# Reshaping a minibinder's interface with a DUF3870 protein

The target was a DUF3870 domain-containing protein from Micrococcales.

Target sequence: MPDSSGPPPAAGPTIFLTGEAKSPSNNPITTQWGLFFIGLVVDTETHVIRAADCTATLSLTVDFVRELLVGRSLLEDDALVESITDRYHGSSQRALAAAVRSAAAKYRDLAADPPDMTP

Starting minibinder sequence: PSREELERMMEEQLEKIRAFFRAGYAMLERMEGYGPSEEEIERERRELERLQAEVEAEIREYFEELMAQ

Predicted complex (target, then binder):
Amino acid sequence: MPDSSGPPPAAGPTIFLTGEAKSPSNNPITTQWGLFFIGLVVDTETHVIRAADCTATLSLTVDFVRELLVGRSLLEDDALVESITDRYHGSSQRALAAAVRSAAAKYRDLAADPPDMTP
Amino acid sequence: PSREELERMMEEQLEKIRAFFRAGYAMLERMEGYGPSEEEIERERRELERLQAEVEAEIREYFEELMAQ
């Protein structure tokens, strides 16, 4: 079966969320960080990342980030960060890892207190 | 550093922040083709706008405190 090169269809119940790298709040100087966003479509029953995008400028870099993240559980962000550390040696390595941590934290908060599902 | 230098440094940081957020908004537009609903995209856009305002305010507050010394 040929791979689909278009956007993957959402399967089952999913949620879309972003993660971001940002300087620590106690340090007012921001000139030394890479700033980075990721966007993730996550299956809420399995917690598996179904689609990913990011703010890298090169399509090859974006494709590699998708390879690292898609098919893996967002709740296992330690494993995701380990993969980034081992396999993603671009200048934005730390920023990507922080963005993944940010997205995982956001996902956990949404699961604990969903804003649209609260009666 | 002089007040003029601090103002220039502040504007440079704000320009970097604005460019960063433009890339984020462009990413959200691309994600519309991957399945998220318009409502989900708009929700994340509002979150990015809120974050941008927070970051720019933090940068301005930092430099204003330095210039007041």
């Amino acid at each position: 079966m040929p791979d689909s090169s278009g956007p993957p269809p959402a399967a089952g119940p999913t949620i879309f969320l972003t993660g971001e790298a940002k300087s620590p709040s106690n340090n007012p100087i921001t000139t030394q960080w890479g700033l980075f966003f990721i966007g993730l479509v996550v299956d809420t029953e399995t917690h598996v990342i179904r689609a990913a995008d990011c703010t890298a400028t090169l399509s090859l870099t974006v494709d590699f980030v998708r390879e690292l993240l898609v098919g893996r559980s967002l709740l296992e962000d330690d494993a995701l960060v380990e993969s980034i550390t081992d396999r993603y040696h671009g200048s934005s390595q730390r920023a990507l890892a922080a963005a993944v941590r940010s997205a995982a934290a956001k996902y956990r908060d949404l699961a604990a207190d969903p804003p649209d599902m609260t009666p | 550093p002089s007040r003029e230098e601090l103002e220039r440094m502040m504007e440079e940081q704000l320009e970097k922040i604005r460019a960063f957020f433009r890339a984020g908004y462009a990413m959200l537009e691309r994600m519309e083709g991957y399945g998220p609903s318009e409502e989900e995209i708009e929700r994340e856009r509002r979150e990015l706008e809120r974050l941008q305002a927070e970051v720019e305010a933090e940068i301005r507050e930092y430099f204003e405190e330095l210039m007041a010394q």

Every structure and every change in binding described here was predicted by computation, and none was measured.

## The first helix beside the target's Leu35

The first step mutated phenylalanine 20 to glutamine in the binder's first helix and produced a large predicted gain in binding. Phe20 had rested against the target's Leu35, Phe36 and Phe37. Gln20 instead lay against the target's Gly34 and formed a hydrogen bond to the backbone of Leu35. Elsewhere, the binder's Gln13 came into contact with the target's Trp33, and its Phe21 and Val55 reached Leu35.

Even a strand with hydrophobic side chains has polar backbone groups, which an amide can pair with and a phenyl ring cannot. Glutamine probably supplied such a partner while letting its neighbors cover the nonpolar surface. This design became the template, the best so far and the basis for further mutations.

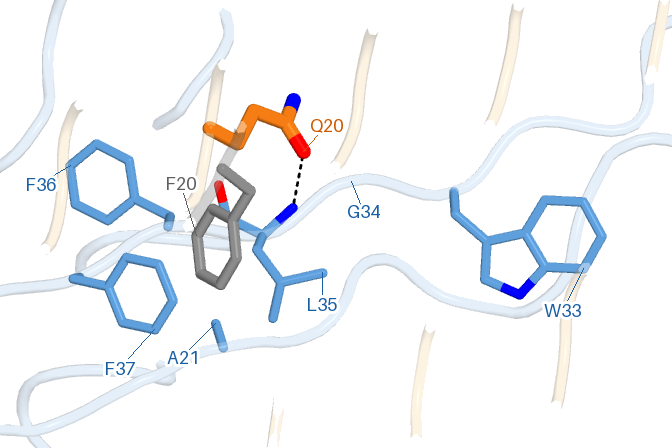
Phenylalanine 20 to glutamine, with the old side chain in gray, the new one in orange and target residues, including Gly34, Leu35, Phe36 and Phe37, in blue. In every panel, a dashed line is a polar contact in that particular model; the text counts only contacts that most of the models share.

The next step changed the same position again, glutamine 20 to tyrosine, and predicted binding was reduced. Tyr20 touched the target's Gly34 and Leu35 but made no backbone hydrogen bond, and the binder's Val55 lost contact with Leu35. Tyrosine can form hydrogen bonds, but its hydroxyl sits at the far end of a rigid ring, apparently out of position to replace the amide. The template kept Gln20.

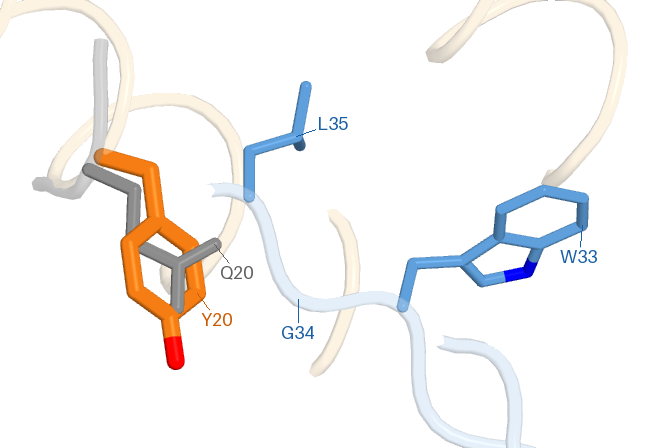
Glutamine 20 to tyrosine, beside the target's Trp33, Gly34 and Leu35.

## The second helix near the target's Trp33 and Lys22

Mutating tyrosine 62 to histidine, toward the end of the binder's second helix, left predicted binding about the same. In the template, Tyr62 lay against the target's Thr31 and Trp33 and formed a hydrogen bond to Thr31. His62 retained both contacts without that bond, while the binder's Gln20 gained a contact with the target's Leu35. A smaller aromatic ring seemed sufficient here, which suggested that the hydrogen bond contributed little on balance. With no advantage from histidine, Tyr62 stayed.

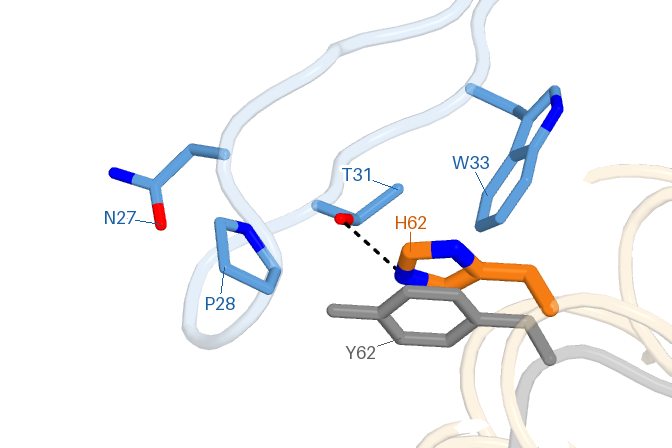
Tyrosine 62 to histidine, with the target's Asn27, Pro28, Thr31 and Trp33.

One turn back along that helix, glutamate 58 to leucine gave a predicted loss. Glu58 had formed a salt bridge with the target's Lys22, whereas Leu58 found no lasting partner on the target. The binder's Tyr62 and Phe63 also came away from the target's Trp33, and its Val55 from Leu35, although Gln20 picked up a contact with that leucine. The charge pair may have helped hold this part of the helix in place, something a nonpolar side chain facing a lysine would do poorly. The mutation was dropped.

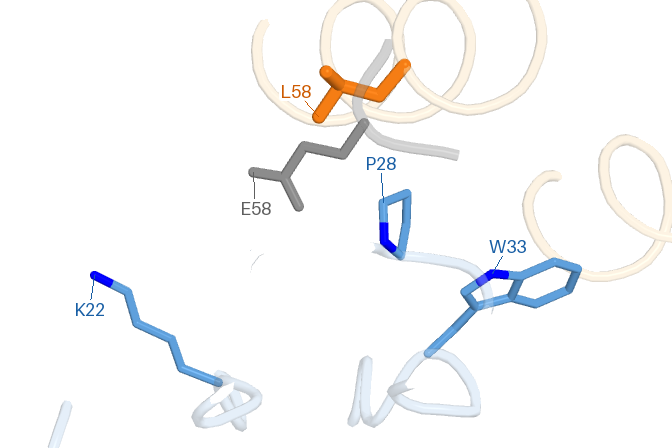
Glutamate 58 to leucine, near the target's Lys22, Pro28 and Trp33.

Predicted binding was essentially unchanged by the neighboring mutation, isoleucine 59 to valine. Both side chains leaned on the target's Trp33, so this contact survived the removal of a carbon. Around it, the binder's Met9 and Gln20 gained contacts with the target's Ile29 and Leu35, respectively, while its Gln13 and Phe63 lost Trp33 and its Leu51 lost Phe37. These exchanges may have roughly cancelled, and the template retained Ile59.

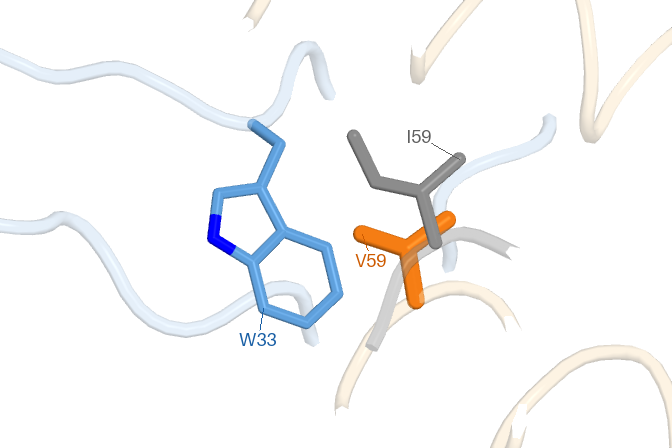
Isoleucine 59 to valine, next to the target's Trp33.

## The first helix between the target's Leu35 and Thr55

Back on the binder's first helix, glutamine 20 to valine reduced predicted binding. Val20 made nonpolar contacts with the target's Leu35 and Phe37, but its side chain could not form the hydrogen bond to the Leu35 backbone. The target's Trp33 lost contact with the binder's Gln13, Tyr62 and Phe63 while gaining Val55, and Tyr62 now formed a hydrogen bond to the target's Asn27.

Phenylalanine, tyrosine and valine had all fared worse than glutamine, and all lacked its backbone hydrogen bond. That pattern pointed to a well-placed polar group, more than hydrophobic surface, as what this position needed. Gln20 remained.

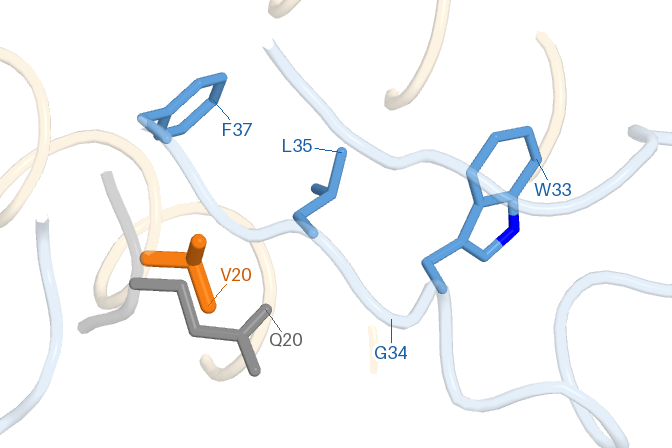
Glutamine 20 to valine, with the target's Trp33, Gly34, Leu35 and Phe37.

A turn farther along, alanine 23 to threonine resulted in a predicted loss. Ala23 and Thr23 both sat against the target's Thr55, and no other contact changed, so the contacts did not explain the result. One possibility was that threonine, which branches close to the backbone, suited the helix less well than alanine. The template kept Ala23.

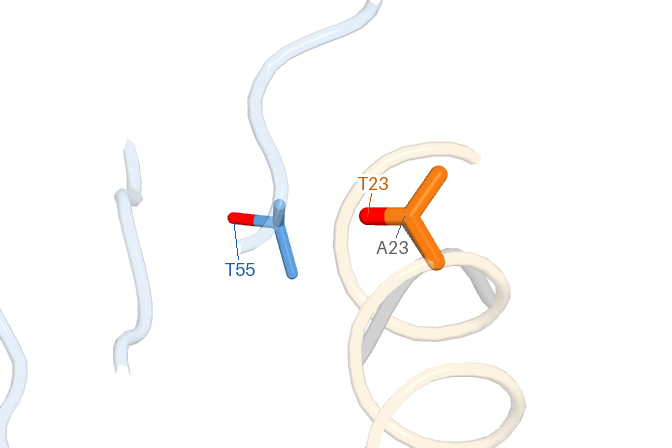
Alanine 23 to threonine, opposite the target's Thr55.

## The connecting loop and helix ends around the target's Phe16

Early in the binder's second helix, isoleucine 41 to methionine made no appreciable difference to predicted binding. Each residue contacted the target's Phe16, and the rest of the interface stayed as it was. The ring appeared to accept either a branched or a flexible hydrophobic partner from this direction. Ile41 was left in place.

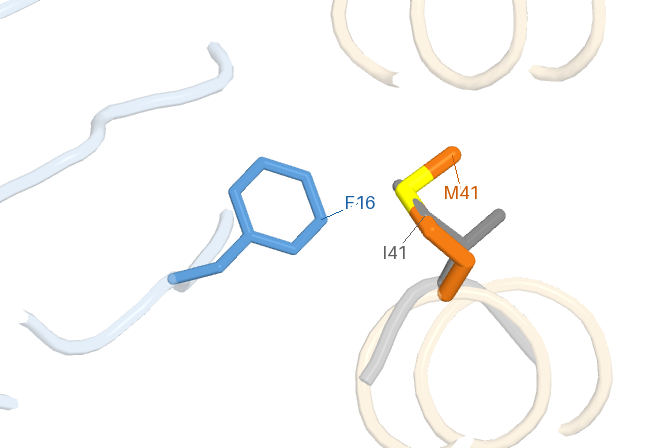
Isoleucine 41 to methionine, beside the target's Phe16.

In the loop joining the binder's helices, tyrosine 34 to arginine left predicted binding at about the template's level. Tyr34 had touched the target's Ala51, while Arg34 placed a positive charge near the target's Arg66. Like charges repel, but a long side chain on a loop may have enough freedom and exposure to water to soften the cost. The mutation was not carried forward.

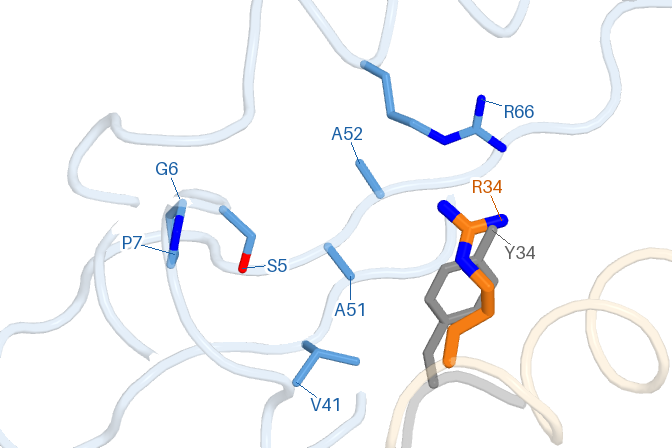
Tyrosine 34 to arginine, among target residues including Pro7, Val41, Ala51 and Arg66.

Near the end of the first helix, methionine 31 to phenylalanine improved predicted binding. Met31 had contacted the target's Phe16, Leu40 and Asp53. Phe31 kept Phe16 and Asp53 and exchanged Leu40 for Gly39 and Val41. Because glycine has no side chain, it can leave a hollow on the face of a sheet, and a broad ring plausibly filled this space while meeting the aromatic Phe16.

The binder's Glu47 also gained a salt bridge with the target's Lys106 and its Gln20 a contact with Leu35, while its Tyr34 left Ala51, so some of the benefit may have been indirect. The design with Gln20 and Phe31 became the template.

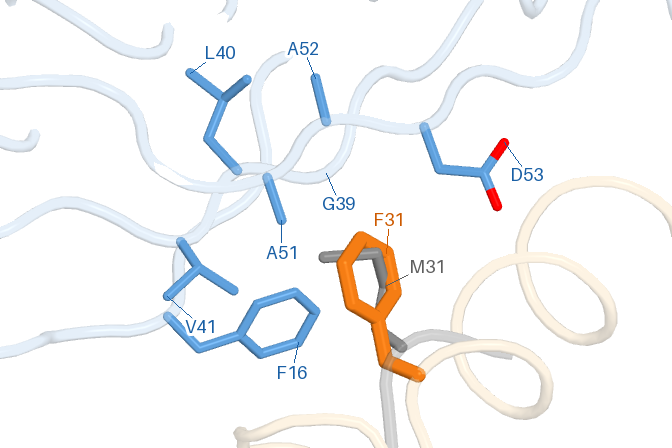
Methionine 31 to phenylalanine, with target residues including Phe16, Gly39, Leu40, Val41 and Asp53.

The following step took phenylalanine 31 to serine, with a predicted loss. Ser31 still reached the target's Phe16 but no longer Gly39, Val41 or Asp53. Taken with the methionine result, this suggested that the site favored a broad, flat, nonpolar side chain over either a flexible chain or a small polar group. Phe31 was retained.

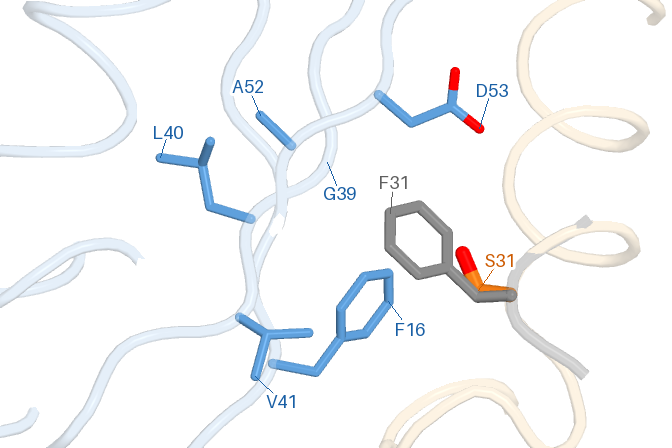
Phenylalanine 31 to serine, facing target residues including Phe16, Gly39, Val41 and Asp53.

## Both helices over the target's strands

Changing glycine 24 to tryptophan, in the binder's first helix, caused a large predicted loss. Gly24 had only grazed the target's Phe37 and Thr55. Trp24 pressed against Leu35, Phe36, Phe37 and Thr55 and formed a hydrogen bond to Thr55, but the binder shifted on the target. Its Leu28 and Tyr62 picked up the target's Phe37 and Pro28, respectively, while its Gln13 lost contact with Gln32 and Trp33, including a hydrogen bond to the Trp33 backbone.

The helix probably ran too close to the target to accommodate an indole ring, so the added local contacts came at the expense of the overall fit. The template kept Gly24.

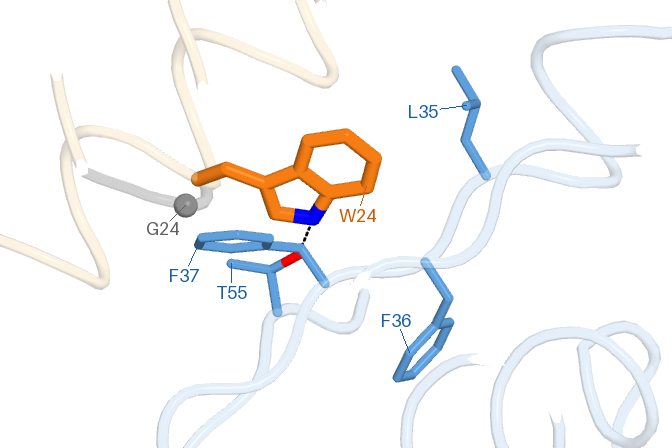
Glycine 24 to tryptophan, with the target's Leu35, Phe36, Phe37 and Thr55.

On the second helix, glutamate 58 to lysine lowered predicted binding. The salt bridge with the target's Lys22 gave way to neighboring positive charges. The binder's Val55 moved from the target's Leu35 to Trp33, its Tyr62 traded a contact with Thr31 for one with Pro28, and its Gln13 lost a contact with Trp33. Unlike the arginine tried at position 34, this like charge also removed an existing attraction, which may explain why it was less well tolerated. Glu58 stayed.

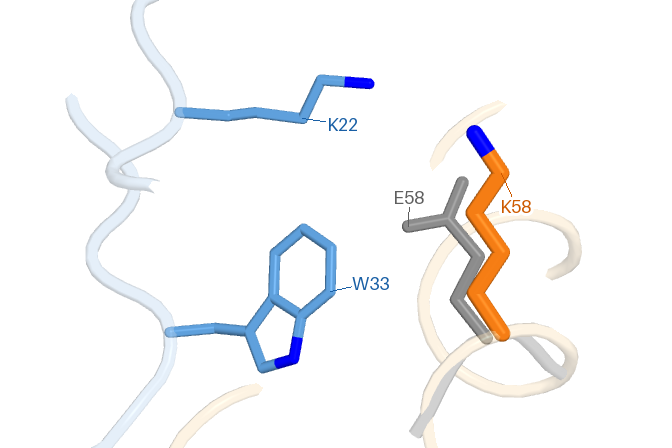
Glutamate 58 to lysine, near the target's Lys22 and Trp33.

The next step, leucine 48 to isoleucine in the same helix, brought a predicted gain. Both residues lay against the target's Phe37, and the only other difference was that the binder's Gln20 lost a packing contact with the target's Leu35 while keeping its hydrogen bond. The contacts offered no clear explanation, though the different branching of isoleucine may have fitted the ring more closely. Ile48 joined Gln20 and Phe31 in the template.

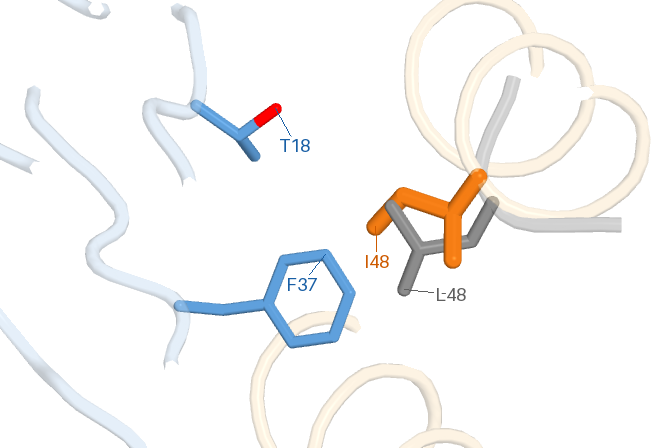
Leucine 48 to isoleucine, beside the target's Thr18 and Phe37.

With leucine 28 to phenylalanine, on the first helix, predicted binding was sharply reduced. Leu28 had contacted the target's Phe16, and Phe28 reached Thr18 as well. However, hydrogen bonds disappeared in separate parts of the interface: from the binder's Gln13 to the target's Trp33 backbone, from its Lys16 to Gln32, and from its Arg43 to the Phe16 backbone. The ring may have crowded a space that leucine already filled. Although positions 28 and 31 both faced Phe16, only 31 benefited from an aromatic residue, and Leu28 was kept.

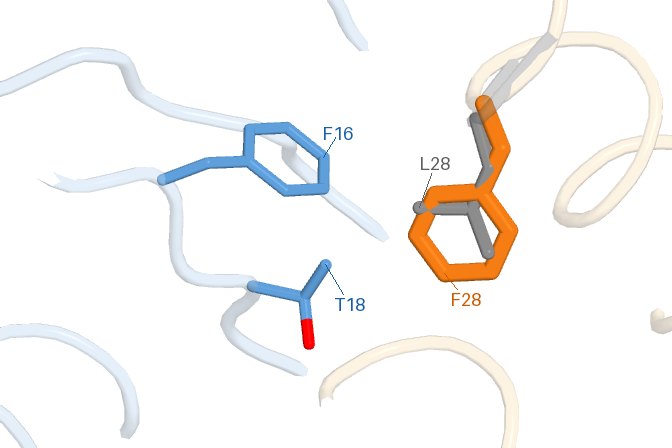
Leucine 28 to phenylalanine, with the target's Phe16 and Thr18.

Mutating the binder's glutamate 58 to methionine led to a predicted loss. Met58 only brushed the target's Lys22 and Trp33, and the salt bridge was gone. The binder's Gln13 and Lys16 lost their links to the target's Trp33 and Gln32, respectively, and new contacts from its Gln20 to Leu35 and its Tyr62 to Asn27 did not compensate. Leucine, lysine and methionine had each fallen short here, making the missing negative charge the likeliest common cause. The template was left as it was.

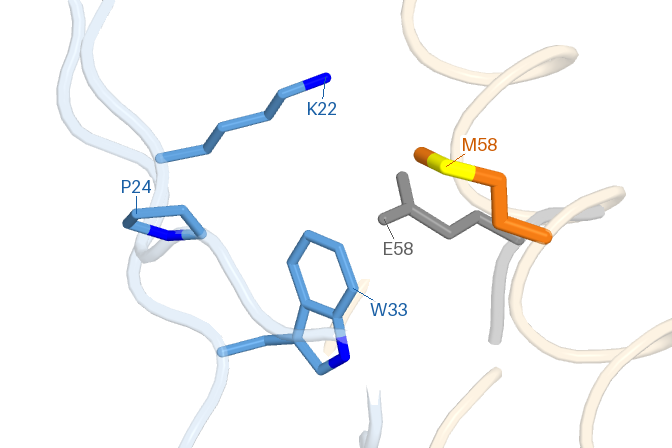
Glutamate 58 to methionine, near the target's Lys22, Pro24 and Trp33.

## The interface as a whole

The best design carried three mutations: phenylalanine 20 to glutamine, methionine 31 to phenylalanine and leucine 48 to isoleucine. It showed a large predicted gain over the starting design, and its interface was modelled with confidence.

Its sequence: PSREELERMMEEQLEKIRAQFRAGYAMLERFEGYGPSEEEIERERREIERLQAEVEAEIREYFEELMAQ

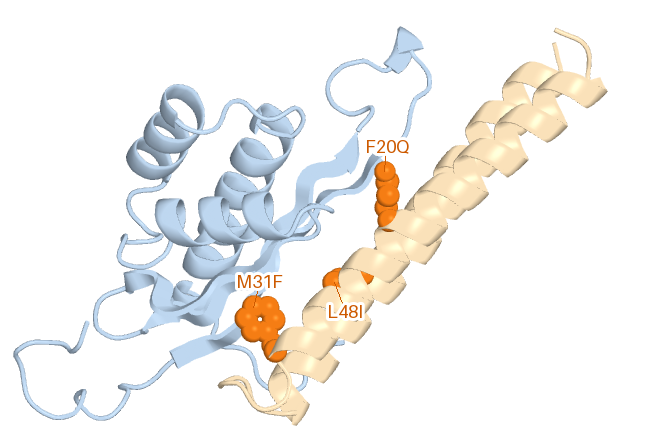
The whole final complex, with the target in pale blue, the binder in pale orange and the side chains of Gln20, Phe31 and Ile48 as orange spheres.

The predictions favored a binder that covered the target's strands with closely fitted hydrophobic side chains: an aromatic ring at position 31 over the target's Phe16, Gly39 and Val41, leucine at 28 beside Phe16, and isoleucine at 48 against Phe37. Around these, they favored glutamine at 20 to reach the target's Leu35 backbone and glutamate at 58 to pair with its Lys22. The binder's Met27 lay across the target's strands, and its Arg30 and Glu44 formed salt bridges with the target's Asp53 and Lys106, respectively, although no mutation tested these residues. Binder positions 34, 41, 59 and 62 each tolerated the one alternative tried.

The predictions disfavored aromatic or aliphatic replacements for Gln20, a small polar residue at 31, and neutral or positive residues at 58. They also preferred alanine to threonine at 23. Above all, they favored avoiding added bulk at 24 and 28, where larger rings made more local contacts but were accompanied by the loss of hydrogen bonds elsewhere in the interface.